# Substitutions in a minibinder designed against bacterial ribonuclease P protein

The starting design was a 66-residue, three-helix minibinder modelled against the protein component of bacterial ribonuclease P. All structures and binding outcomes described here were calculated, not measured.

Target: MLPREKRLSKSKDIKNILKNGKRVSMNGMSLYVLEGRGRIGFITTRGFKNAVCRNRARRRVRGAFESEKISLDNYDLLFVIRPEVSNLDFSEIQETVRGLISDVKNR

Starting binder: GPVSEARMRELVADYFRQYAELRAEGMDSETAAAYVAFTIVREGLPPEEQDEALDELEARVDALNA

This is the structural model for those sequences.
Amino acid sequence: MLPREKRLSKSKDIKNILKNGKRVSMNGMSLYVLEGRGRIGFITTRGFKNAVCRNRARRRVRGAFESEKISLDNYDLLFVIRPEVSNLDFSEIQETVRGLISDVKNR
Amino acid sequence: GPVSEARMRELVADYFRQYAELRAEGMDSETAAAYVAFTIVREGLPPEEQDEALDELEARVDALNA
Repeated sequence: MLPREKRLSKSKDIKNILKNGKRVSMNGMSLYVLEGRGRIGFITTRGFKNAVCRNRARRRVRGAFESEKISLDNYDLLFVIRPEVSNLDFSEIQETVRGLISDVKNR
Repeated sequence: GPVSEARMRELVADYFRQYAELRAEGMDSETAAAYVAFTIVREGLPPEEQDEALDELEARVDALNA
């Protein structure tokens, strides 16, 4: 679990990055990026069957991100997770996270 | 019960209002829906009520976009 100061979780901050951040999308995930202080958040969007599915998807994407040891200290990141992520195995989620980070760095 | 039903209806109306306001401000449908879904999950409702709120929001969003 990330320290509290590294979590992007307050509604105002989530709204701000969704409104003003750069967005890239791949394989049922979108990554929003805004200049910031290295905070990271994970939210699910609509369309999941139930809360169990939403919570599982969020945990898997967070775990994949943490396994990649990525650091972007001058940016806040928000992963928005769609139900299609449930069709991916863990290694596919890891590849998608890497791809999203690579795409946002090349913009 | 009826109180739970009335409370749910009030919550969904507030969430849909938030969605509509974000859309009026220029936010695209997908992004606005993601934010409002986040606020529903954050409400801390029991899982079944959370699911109900999200399902009703989705129905209203779909109807608006039809």

Helix 2 of the binder laid Thr31, Tyr35 and Phe38 across a largely nonpolar patch of the target formed by Ile14, Leu18, Tyr32 and Ile43. Around it, binder Glu25, Asp28 and Glu30 paired with target Lys19, Arg23 and Arg82, respectively, while helix 3 ran past target Arg46 and Arg54. Each mutant was compared with the parent, the best design at that point.

## T31E + Y35D

In helix 2, Thr31 had touched target Leu18 and hydrogen-bonded to Arg23 and Tyr32, while Tyr35 covered target Ile14, Lys15 and Leu18. The predicted effect was strongly negative. No reliable binding mode emerged, probably because the pair put carboxylates against nonpolar surface and removed an aromatic ring.

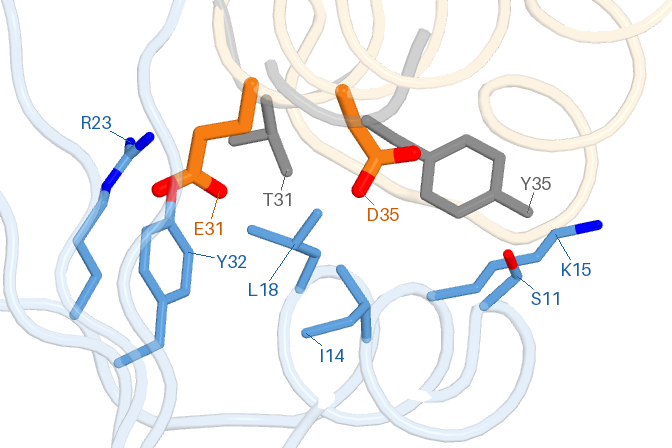
T31E + Y35D overlaid on the parent's pose near target Ile14, Leu18 and Tyr32, with old side chains in gray, new ones in orange and target residues in blue. Only one of the repeated predictions is pictured each time, with dashes for its possible hydrogen bonds; the discussion ignores those that don't recur across predictions.

## T39S

Thr39, in helix 2, had no persistent contact with the target. Trimming it to serine was predicted to stabilize the complex, and this mutant became the parent. Ser39 made no lasting contact either, so the contacts did not explain the gain.

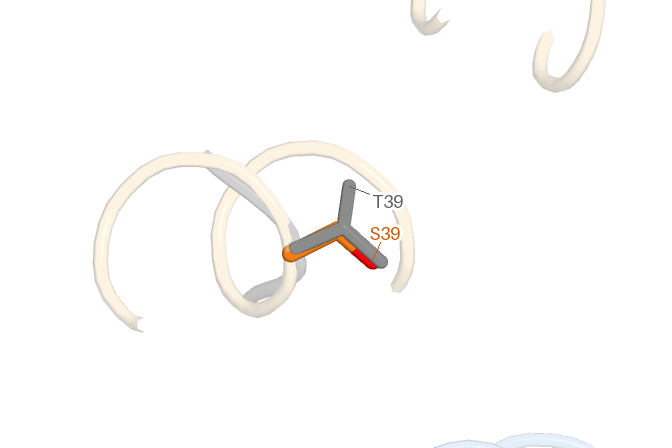
T39S, with no target residue near enough to be drawn.

## P47F + E58I

In helix 3, Pro47 had grazed target Ala51, and Glu58 formed a salt bridge with target Arg46. The pair was expected to hurt considerably. Phe47 reached target Arg54, while binder Gln50 lost hold of it. Ile58 still touched Arg46 but could not pair with its charge, a possible cost even though binder Asp55 took up a bridge there.

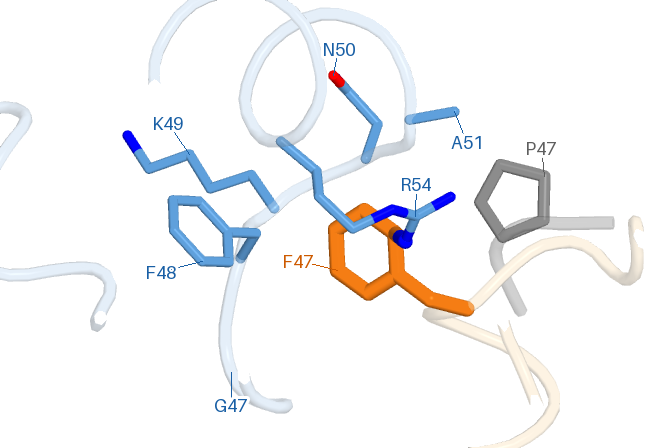
P47F near target Asn50, Ala51 and Arg54, with the parent overlaid on the mutant's pose.

## R42K + Q50G

Arg42 of helix 2 had brushed target Ser9, Lys10 and Ser11, and Gln50 of helix 3 hydrogen-bonded to target Arg54. These substitutions were predicted to destabilize the complex. Lys42 remained peripheral and Gly50 made no steady contact. The lost hydrogen bond and glycine's poor helix propensity may both have contributed.

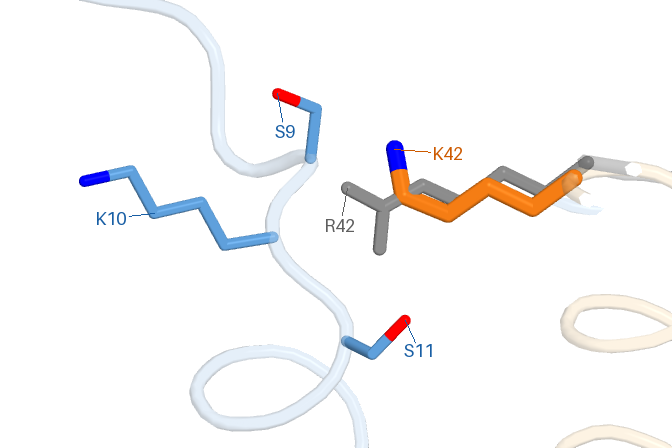
R42K beside target Ser9, Lys10 and Ser11.

## F38W + R42H

Phe38 had rested against target Ser11, Ile14 and Ile43, with binder Arg42 at the margin. The predicted effect was negative. Trp38 kept the same partners, and His42 only skimmed target Ser9. The larger ring may have fitted less well, although the contacts offered little explanation.

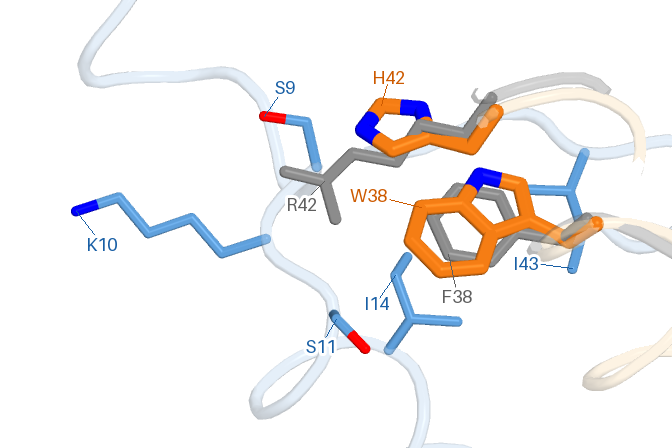
F38W + R42H near target Ser9, Ser11, Ile14 and Ile43.

## Y35G + F38N

Together, the rings of Tyr35 and Phe38 had covered target Ile14, Leu18 and Ile43. Replacing both was expected to hurt badly. The mutant had no well-defined placement, presumably because glycine and a small amide could not bury this hydrophobic surface.

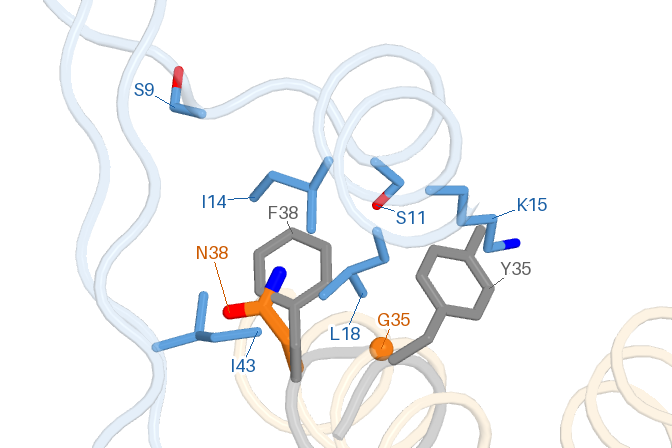
Y35G + F38N with target Ile14, Lys15, Leu18 and Ile43.

## L22I + E25D

In helix 1, Leu22 had leaned on target Lys15, and Glu25 formed a salt bridge with target Lys19. The mutant was predicted to form a less stable complex. Ile22 retained its contact, but Asp25 lost the bridge, suggesting that the shorter acid could not reach.

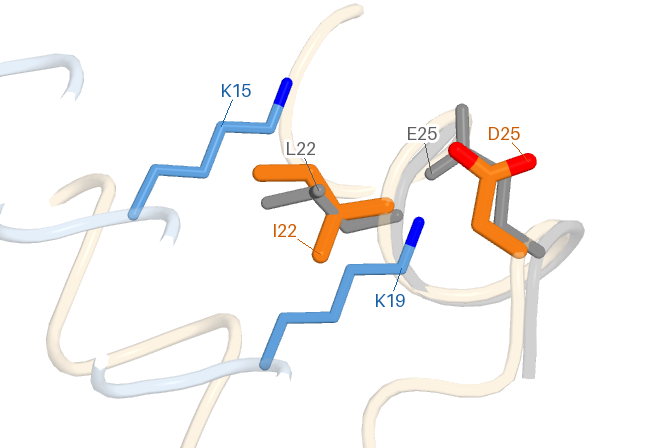
L22I + E25D opposite target Lys15 and Lys19.

## E30Q + D51T

Glu30 of helix 2 had paired with target Arg82. Asp51 of helix 3 had paired with target Arg54, touched Asn50 and hydrogen-bonded to the Ala51 backbone. A large destabilization was predicted, and the binder's position became uncertain. Neutralizing both acids probably removed anchors at separate ends of the interface.

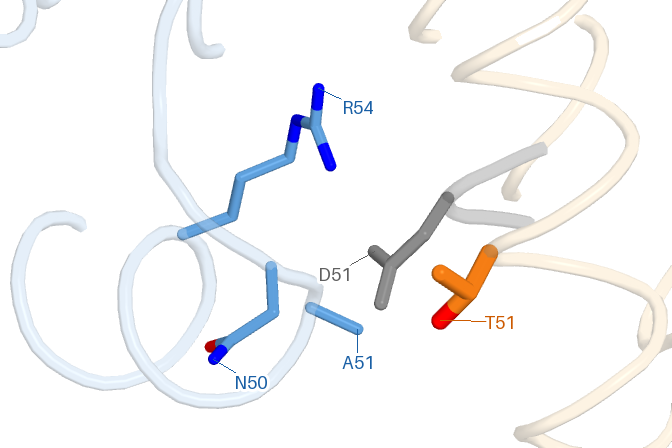
D51T near target Asn50, Ala51 and Arg54.

## F38L + Q50W

Phe38 had lain against target Ile14 and Ile43, and Gln50 against target Arg54. The predicted effect was strongly negative, with no dependable binding mode. Leucine may have underfilled the ring's site, or tryptophan may have been a poor replacement for the polar glutamine.

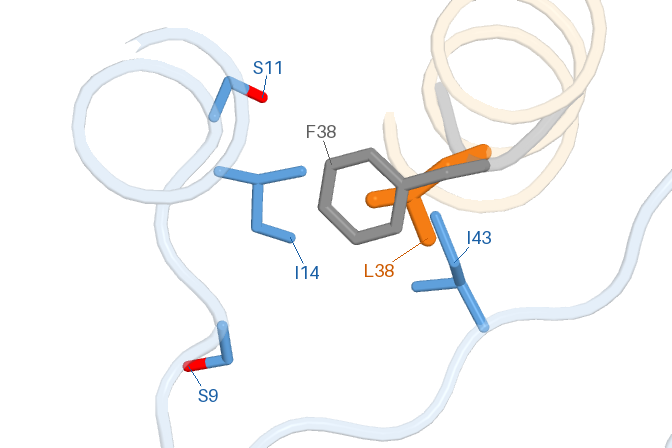
F38L with target Ser9, Ser11, Ile14 and Ile43.

## L22Q + Y35H

Leu22 and Tyr35 had both touched target Lys15, the tyrosine also covering Ile14 and Leu18. This combination was expected to hurt substantially. The new residues kept those partners, but the binder shifted and its Thr31 lost hydrogen bonds to target Arg23 and Tyr32. More polar side chains may have seated less well against the lysine's aliphatic stem and its nonpolar neighbours.

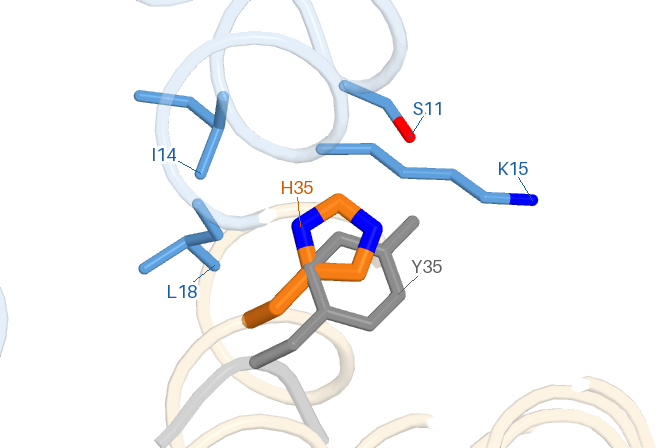
Y35H with target Ser11, Ile14, Lys15 and Leu18.

## Q50D

Gln50 had lain along target Arg54 and hydrogen-bonded to it. Aspartate was predicted to destabilize the complex greatly. Despite its complementary charge, Asp50 made no stable contact, possibly because it was too short. Binder Thr31 also lost its bond to target Arg23.

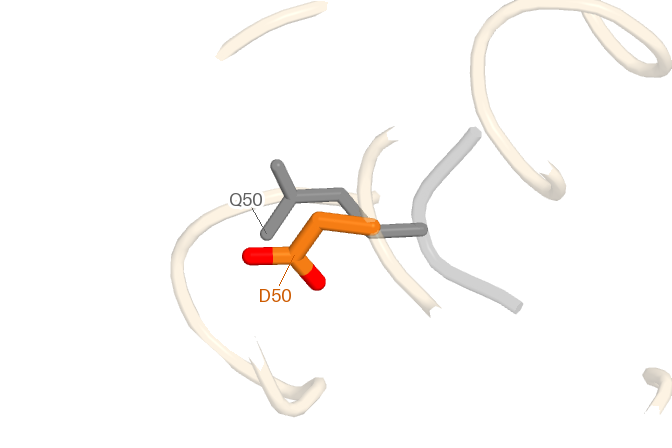
Q50D, with the parent overlaid on the mutant's pose and no target residue near enough to be drawn.

## E30L

Glu30 had formed a salt bridge with target Arg82. Leucine here had a negative predicted effect. It touched target Thr45 and Arg82, but nonpolar contact apparently did not make up for the charge pair, and binder Thr31 lost its bond to target Arg23.

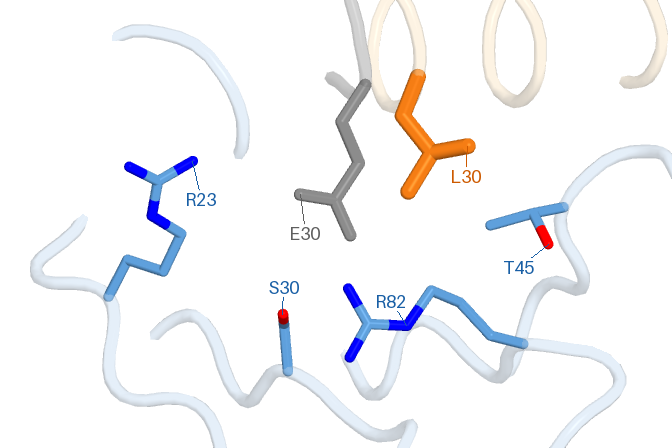
E30L near target Arg23, Thr45 and Arg82.

## D51G + V61I

In helix 3, Asp51 had engaged target Asn50, Ala51 and Arg54, whereas Val61 only grazed target Arg46. The mutant was expected to bind far more weakly. Ile61 stayed marginal, Gly51 lost all steady contacts, and binder Gln50 also released Arg54. Removing the acid was the likelier cause, though it was not tested alone.

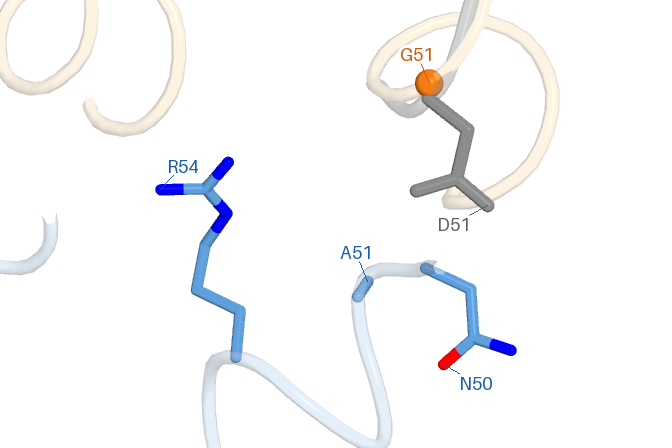
D51G opposite target Asn50, Ala51 and Arg54.

## T31D + Y35F

Thr31 had hydrogen-bonded to target Arg23 and Tyr32, and Tyr35 covered target Ile14, Lys15 and Leu18. The predicted effect was about neutral, and the parent was retained. Asp31 kept the bond to Tyr32, while Phe35 preserved the ring's contacts and added target Ser11. In contrast with T31E + Y35D, this suggested that an acid at position 31 could be tolerated with a hydrophobic ring at 35.

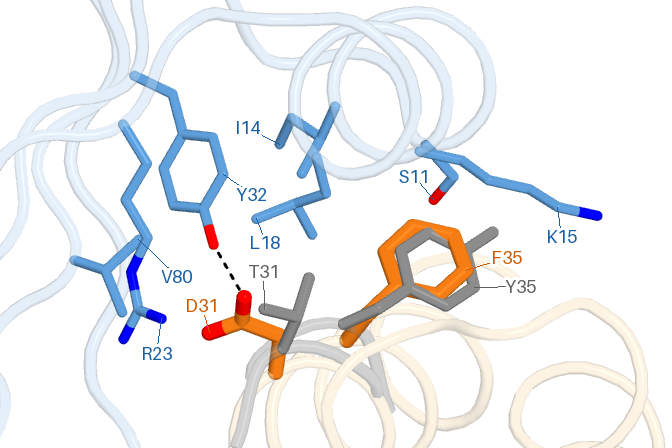
T31D + Y35F near target Ile14, Lys15, Leu18 and Tyr32.

## E30L + A33V

In helix 2, Glu30 had paired with target Arg82, and Ala33 touched target Arg46. The predicted effect was strongly negative, more so than for E30L alone. Val33 still met Arg46, but Leu30 now hardly reached target Thr45 and Arg82. The branched valine may have held this end of the helix away from the target.

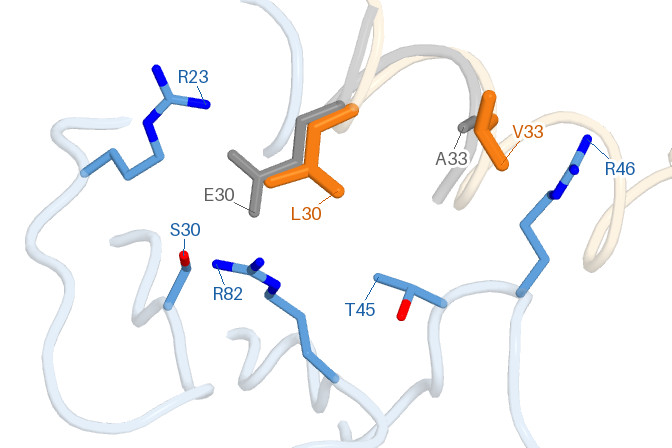
E30L + A33V near target Thr45, Arg46 and Arg82.

## A6E + T31L

Ala6, in helix 1, had no steady target contact, while Thr31 touched target Leu18 and Tyr32 and hydrogen-bonded to Arg23 and Tyr32. The pair was expected to help and was carried forward. Leu31 gave up the hydrogen bonds but stayed against Leu18 and Tyr32, and Glu6 remained outside the interface. Better nonpolar burial or added negative charge facing a basic target could each account for the gain.

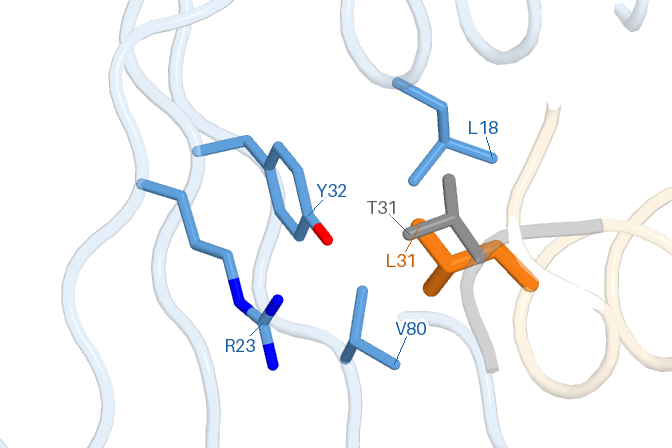
T31L with target Leu18, Arg23, Tyr32 and Val80.

## L54E

Binder Leu54, in helix 3, had lain against target Arg54. Glutamate was predicted to destabilize the complex severely, leaving no convincing binding mode. On this parent, a potential salt bridge apparently did not compensate for the lost hydrophobic contact.

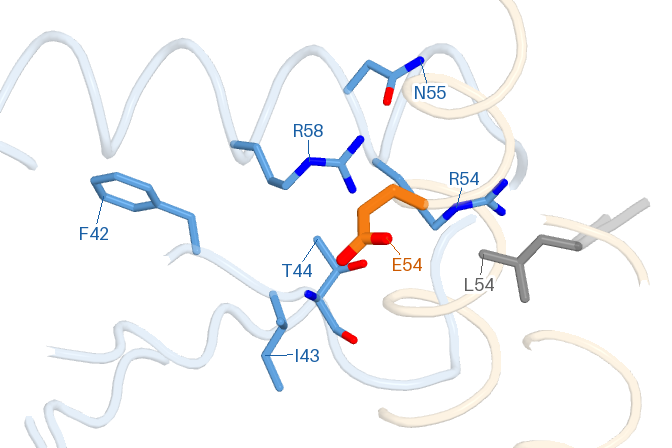
L54E overlaid on the parent's pose near target Ile43, Arg54 and Arg58.

## F38Y + L54E

Phe38 had touched target Ile14 and Ile43, and binder Leu54 lay against target Arg54. Together these substitutions had a positive predicted effect, and the mutant became the parent. Tyr38 kept the ring's contacts and hydrogen-bonded to the backbone of target Ser9, while Glu54 formed a salt bridge with Arg54. Since L54E alone had fared so poorly, F38Y made the difference, perhaps by securing a pose in which the glutamate could pair.

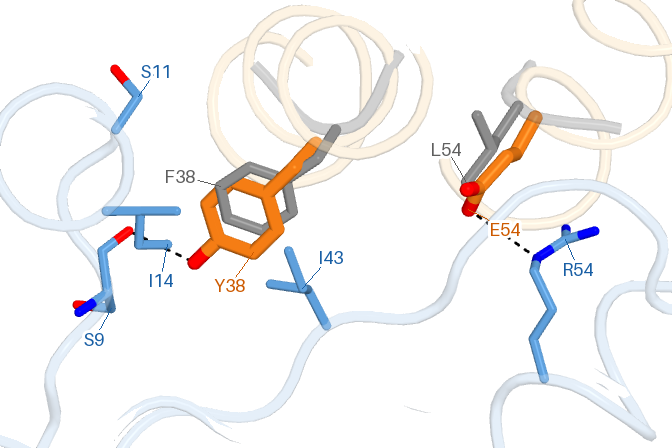
F38Y + L54E with target Ser9, Ile14, Ile43 and Arg54.

## E43V

In this parent, Glu43 of helix 2 hydrogen-bonded to both the side chain and backbone of target Ser11. Valine was expected to hurt greatly. It only brushed target Ser9 and Ser11, and its inability to accept those hydrogen bonds was the probable reason.

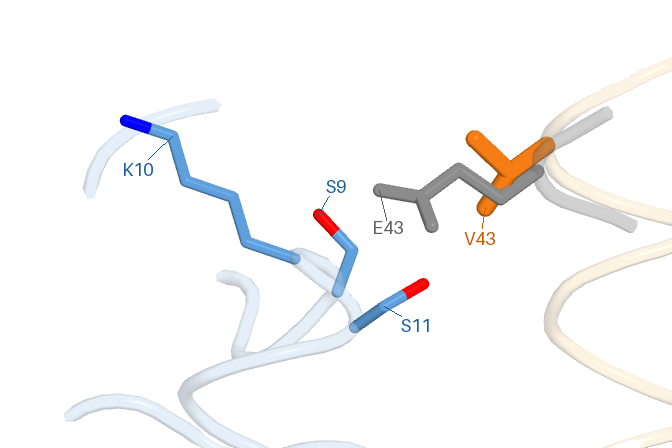
E43V beside target Ser9, Lys10 and Ser11.

## The resulting design and the target's preferences

The best design carried A6E + T31L + F38Y + T39S + L54E and was predicted to form a far more stable complex than the starting binder, with a well-defined interface.

Final binder: GPVSEERMRELVADYFRQYAELRAEGMDSELAAAYVAYSIVREGLPPEEQDEAEDELEARVDALNA

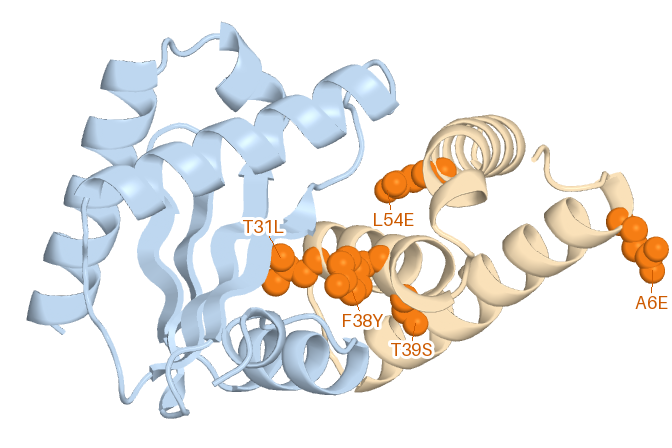
The final complex, with the target in pale blue, the binder in pale orange and side chains differing from the start as orange spheres.

The predictions favored a hydrophobic centre on helix 2. Position 35 suited tyrosine or phenylalanine over target Ile14, Lys15 and Leu18, and position 38 suited tyrosine, which covered target Ile14 and Ile43 while bonding to the Ser9 backbone. Leucine fitted at position 31, against target Leu18 and Tyr32, although polar residues were also accommodated.

Around this centre, the predictions favored polar side chains, mostly acidic, long enough to reach their partners: binder Glu25 for target Lys15 and Lys19, Glu30 for Arg82, Glu43 for Ser11, and Glu58 and Asp62 for Arg46. Near target Ala51 and Arg54, the preferred binder retained Gln50, Asp51 and Asp55, with Glu54 favorable only alongside Tyr38. Some of these preferences rested on paired substitutions, and Gln50 had no steady contact in the final model.

Changes disfavored by the predictions included removing the rings at 35 and 38, adding bulk at 33, shortening the side chains at 25 or 50, and placing nonpolar residues at 30 or 43. Even against this basic target, an added acid was no guarantee of tighter predicted binding.